Fitting a minibinder to a bacterial CoA-binding protein

This site on a bacterial CoA-binding protein poses a mixed chemical problem. Nonpolar residues such as V33, F36, L102 and I128 sit among positively charged ones such as R35, R131 and R135, so a partner must cover greasy surface while accommodating the charges around it.

Target sequence: MMPDNELTDILRSARTIAIVGLSDDPNRPSYAVARFLQQKGYQILPVNPKLPGPVLGVQPYASLRDIVEHVDIVDVFRRAEFIPEIVEDAIVIQTNTVWMQLSVVHEEAALQARRAGINVIMDRCIAIEHRRLSRYAEMDLVS

The starting design, a 71-residue minibinder, meets the site with two helices: QDPSERERMREMLMQFQAMFLRFMDEMEELLRRARRRGGRGARRLRRLLDRLEDMFYDLFMRRLRALRELD

All structures and changes in binding described here are predictions, and none has been measured. Each candidate is made from, and compared with, the best design so far, called the parent. Mutated positions always belong to the binder.

1. Problem: In the first helix, L21 rests against the target's A32. What does L to F at position 21 do? Solution: Computed binding goes down, and the parent stays. No reliable pose emerges, so a poor fit for the larger ring is only a guess.

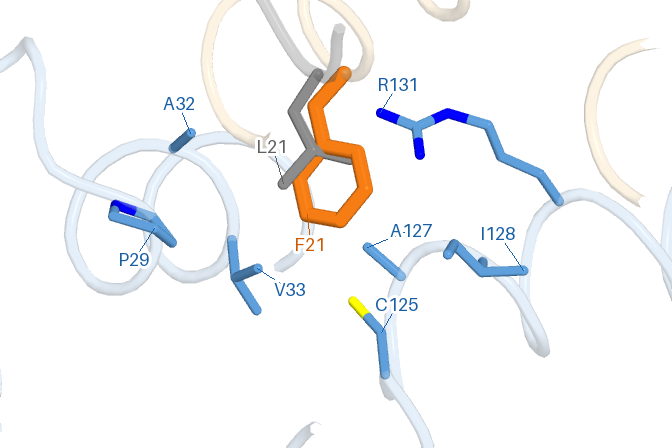
L to F at position 21 near the target's A32, V33 and I128, with the old side chain gray, the new one orange and target residues blue. Here and below, any dashes link polar atoms that lie close in one sampled model; the text goes by what most predictions agree on, which may be fewer bonds.

2. Problem: In the second helix, D50 lies against the target's R135 and forms a salt bridge with it. How does D to L at position 50 fare? Solution: It is predicted to be neutral and is not kept. Leucine still touches R135, suggesting that nonpolar contact can stand in for the charge pair.

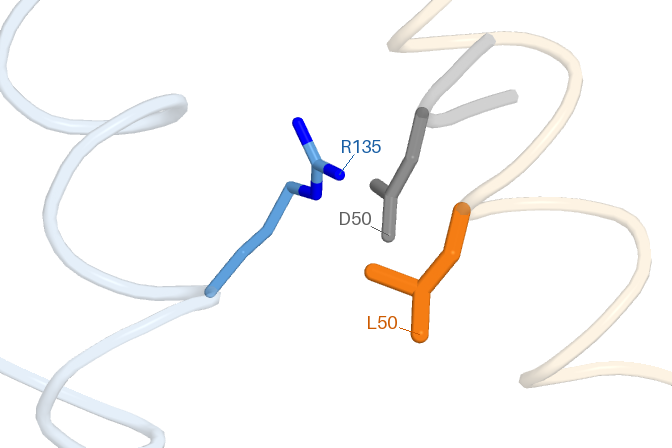
D to L at position 50 beside the target's R135.

3. Problem: E28 forms a salt bridge with the target's R131. What follows from E to D at position 28? Solution: The candidate ranks higher and becomes the parent. D28 pairs with the target's K40 as well as R131, so the shorter acid may be better placed between them.

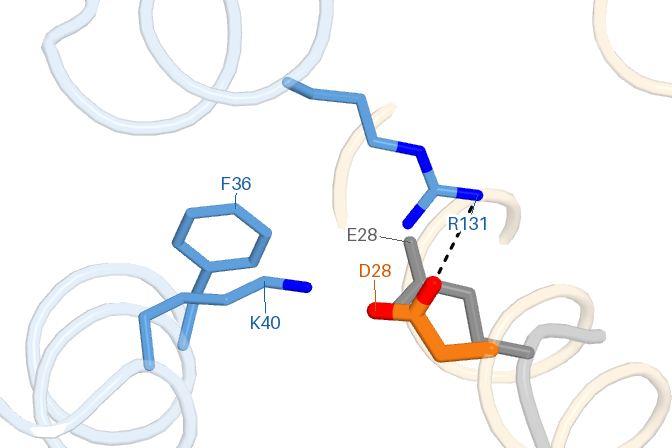
E to D at position 28 near the target's F36, K40 and R131.

4. Problem: D25 now pairs with the target's R35, while L67, in the second helix, has no lasting contact. What about D to E at position 25 with L to W at position 67? Solution: The pair comes out ahead in the prediction and is carried forward. E25 keeps the salt bridge and W67 reaches the target's S103. Added coverage may help, but the mutations' effects cannot be separated.

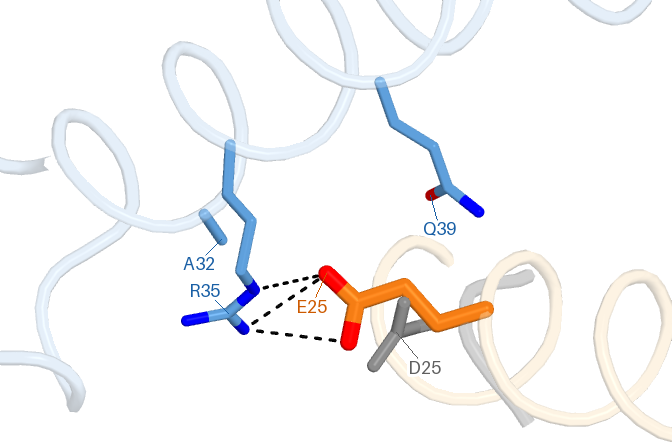
D to E at position 25 near the target's A32, R35 and Q39.

5. Problem: E53 lies against the target's R131 and R135, pairing with their charges. Does E to D at position 53 matter? Solution: The ranking hardly moves, so the parent stays. D53 makes the same contacts, perhaps because flexible arginines adapt to either length.

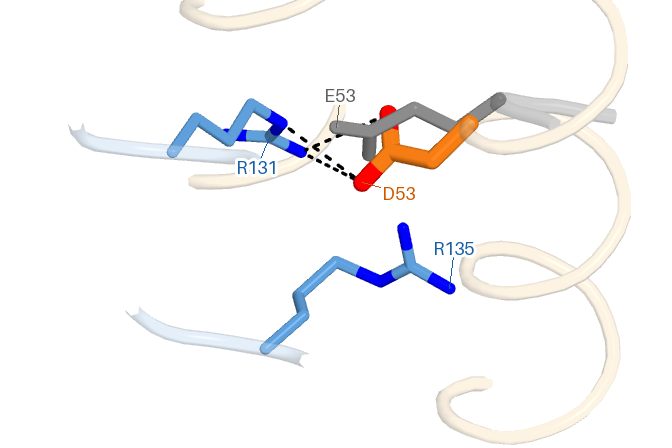
E to D at position 53 beside the target's R131 and R135.

6. Problem: M19, in the first helix, has no regular target partner. What does M to F at position 19 bring? Solution: Computed binding is about unchanged, and the mutation is dropped. The ring finds no partner either, which probably explains why.

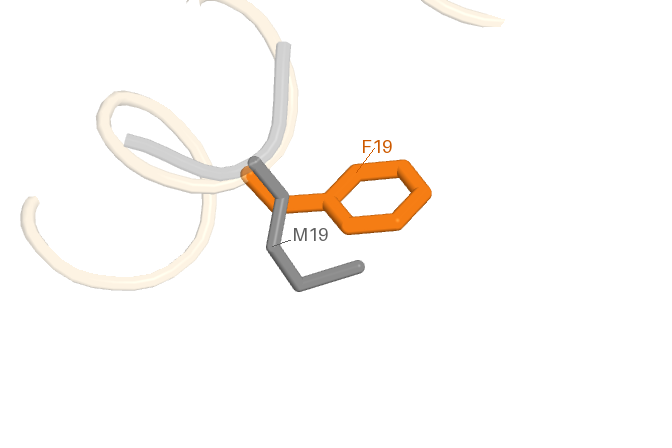
M to F at position 19, with no target residue close enough to draw.

7. Problem: M24 nestles against the target's F36, A127, I128 and R131, while the binder's R32 makes no lasting contact. How do M to D at position 24 and R to N at position 32 fare together? Solution: The candidate ranks far lower and is discarded, with no trustworthy pose. A charge among nonpolar neighbours is a plausible cause, though the mutation at 32 may contribute.

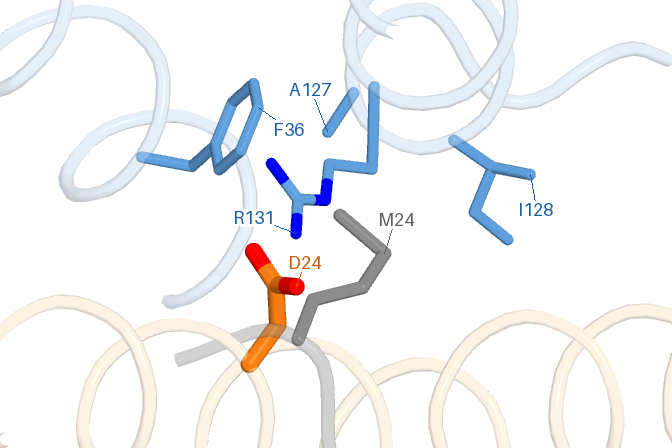
M to D at position 24 among the target's F36, A127, I128 and R131.

8. Problem: With M24 in that same patch, what does M to Q at position 24 do alone? Solution: Computed binding drops sharply, and the parent stays. The pose is again uncertain. Glutamine is uncharged and about methionine's size, so polarity itself seems to be the trouble.

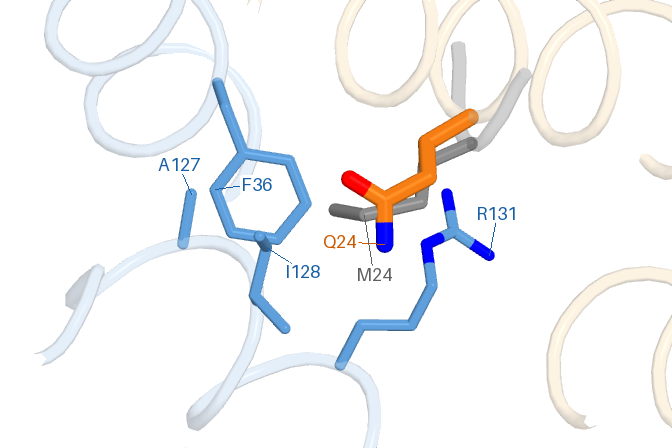
M to Q at position 24 among the target's F36, A127, I128 and R131.

9. Problem: The binder's R10 touches the target's S103, L21 touches V33, E53 pairs with R131 and R135, and D54 with R135. What comes of R to E at position 10, L to F at 21, E to Q at 53 and D to L at 54? Solution: The set is predicted to be strongly deleterious and is dropped. No dependable pose results. It repeats the unfavorable F21 and removes acids facing arginines, and either could matter.

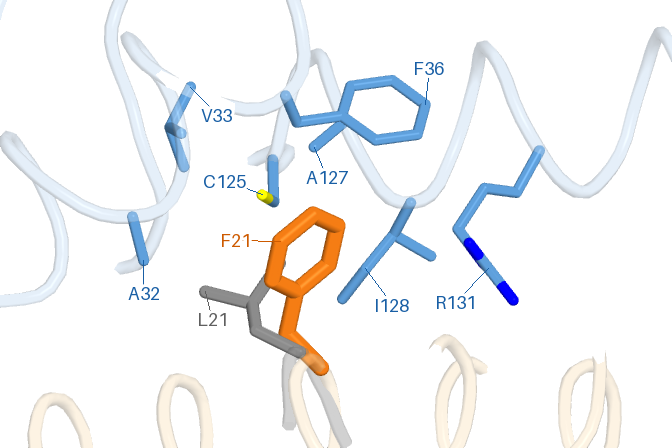
L to F at position 21 near the target's V33, F36 and I128.

10. Problem: L21 meets the target's V33, M27 grazes R131, and F60 rests on L102 and I128; the binder's R46 has no steady partner. What about L to N at position 21, M to W at 27, R to E at 46 and F to L at 60? Solution: This candidate comes out far behind in the prediction and is set aside. Polar N21 on a greasy surface is one suspect, but with an unresolved pose and combined mutations, the cause stays open.

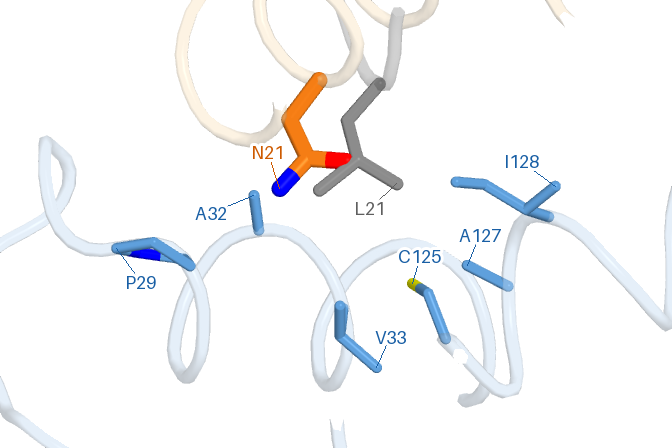
L to N at position 21 near the target's A32, V33 and I128.

11. Problem: D28 pairs with the target's K40 and R131, D50 with R135, and W67 touches S103, while M61 has no lasting contact. How do D to W at position 28, D to Y at 50, M to W at 61 and W to K at 67 fare? Solution: They rank far worse, without a credible pose, and the parent stays. Lost salt bridges or added bulk could be responsible.

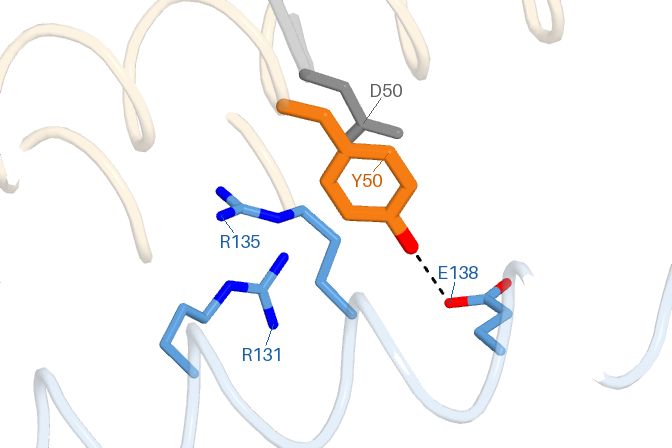
D to Y at position 50 near the target's R131, R135 and E138.

12. Problem: F20 touches the target's I128, L21 meets V33, E25 pairs with R35, and M27 brushes R131. What follows from F to M at position 20, L to F at 21, E to L at 25 and M to D at 27? Solution: Computed binding goes down, so none is kept. The pose shifts: F21 spreads across the target's nonpolar patch, and L25 lies on R35, F36 and Q39 without a salt bridge. M20 only skims the target's I128, M24 loses it, and D27 has no steady contact. The new ring may gain contacts at its neighbours' expense.

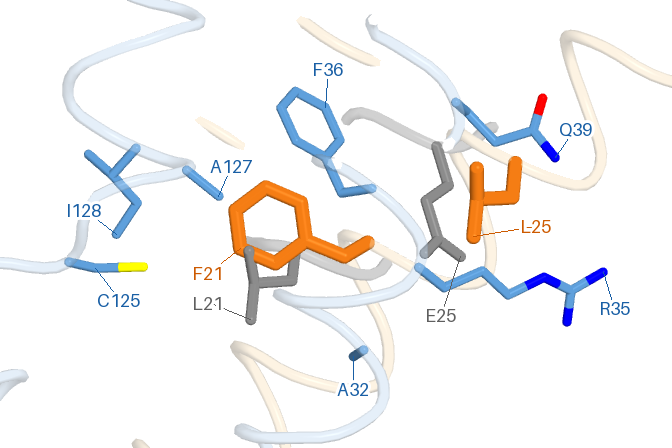
L to F at position 21 and E to L at position 25 near the target's R35, F36 and I128.

13. Problem: F60, in the second helix, lies on the target's L102 and I128. What does F to L at position 60 do alone? Solution: It is predicted to be beneficial and enters the parent. L60 retains only I128, but the binder's Y57 gains packing and a hydrogen bond with the target's E129. The smaller side chain may let the helix settle better.

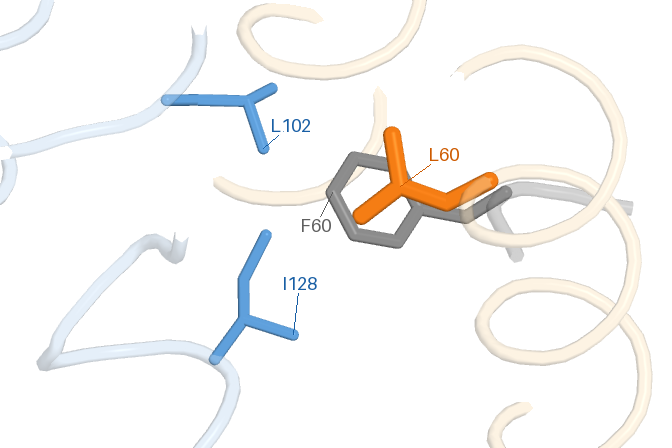
F to L at position 60 beside the target's L102 and I128.

14. Problem: A18, in the first helix, now lacks a steady contact. How does A to L at position 18 fare? Solution: Computed binding goes up, giving a new parent. L18 reaches the target's N27, to which the binder's R22 now hydrogen-bonds, while the binder's Q17 meets the target's P29. Leucine probably fills space beside this loop.

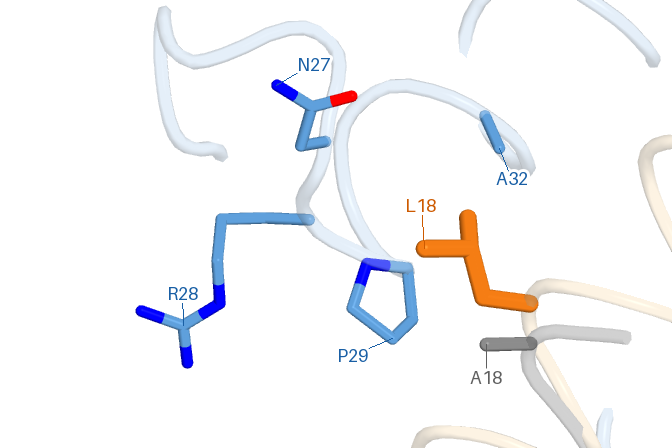
A to L at position 18 near the target's N27, R28 and P29.

15. Problem: M14 touches the target's L102, D50 meets R135, and L64 lies on L102 and D123; L49 has no regular partner. What about M to L at position 14, L to F at 49, D to W at 50 and L to Q at 64? Solution: The candidate ranks better, and all are carried forward. L14 keeps the L102 contact, F49 stays unpartnered, and W50 covers the target's R135 and E138. Q64 retains its packing and adds hydrogen bonds to the side chain and backbone of the target's D123. These additions may help, but none is tested alone.

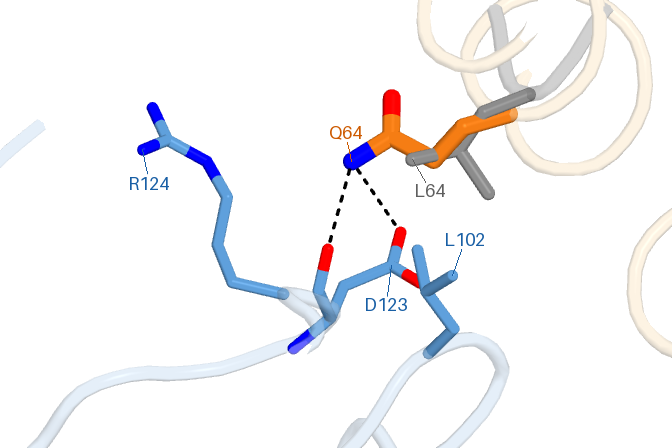
L to Q at position 64 near the target's L102, D123 and R124.

16. Problem: M24 touches the target's F36, I128 and R131, while L30 makes no lasting contact. What do M to A at position 24 and L to A at position 30 do? Solution: They come out level in the prediction, and the parent stays. A24 touches only R131. Given the D and Q results, staying nonpolar seems to matter more here than size.

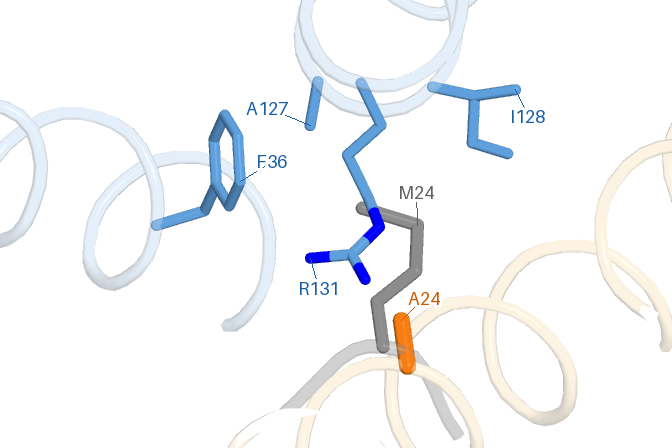
M to A at position 24 near the target's F36, I128 and R131.

Candidate 15 is the best overall, ranking far above the start with a confidently predicted interface: QDPSERERMREMLLQFQLMFLRFMEEMDELLRRARRRGGRGARRLRRLFWRLEDMFYDLLMRRQRAWRELD

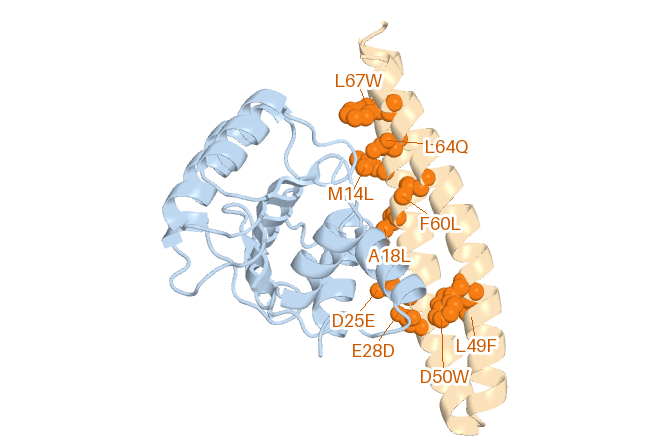
The final complex, with the target pale blue, the binder pale orange and side chains that differ from the start as orange spheres.

The predictions favor a nonpolar center, with the binder's F20, L21, M24 and L60 gathered around the target's I128. Leucine is favored over phenylalanine at 21 and 60, and over alanine at 18, beside the target's N27 and P29. Position 24 appears to tolerate a small side chain, but polar ones there are best avoided.

Around that center, the predictions favor acids facing positive charges: the binder's E25 at the target's R35, D28 at R131, and E or D at 53, with D54 nearby, at R131 and R135. Position 50 can do without its acid. The binder's Y57 and Q64 supply hydrogen bonds to the target's E129 and D123, and W50 and W67 extend the covered surface, although their individual contributions remain unknown.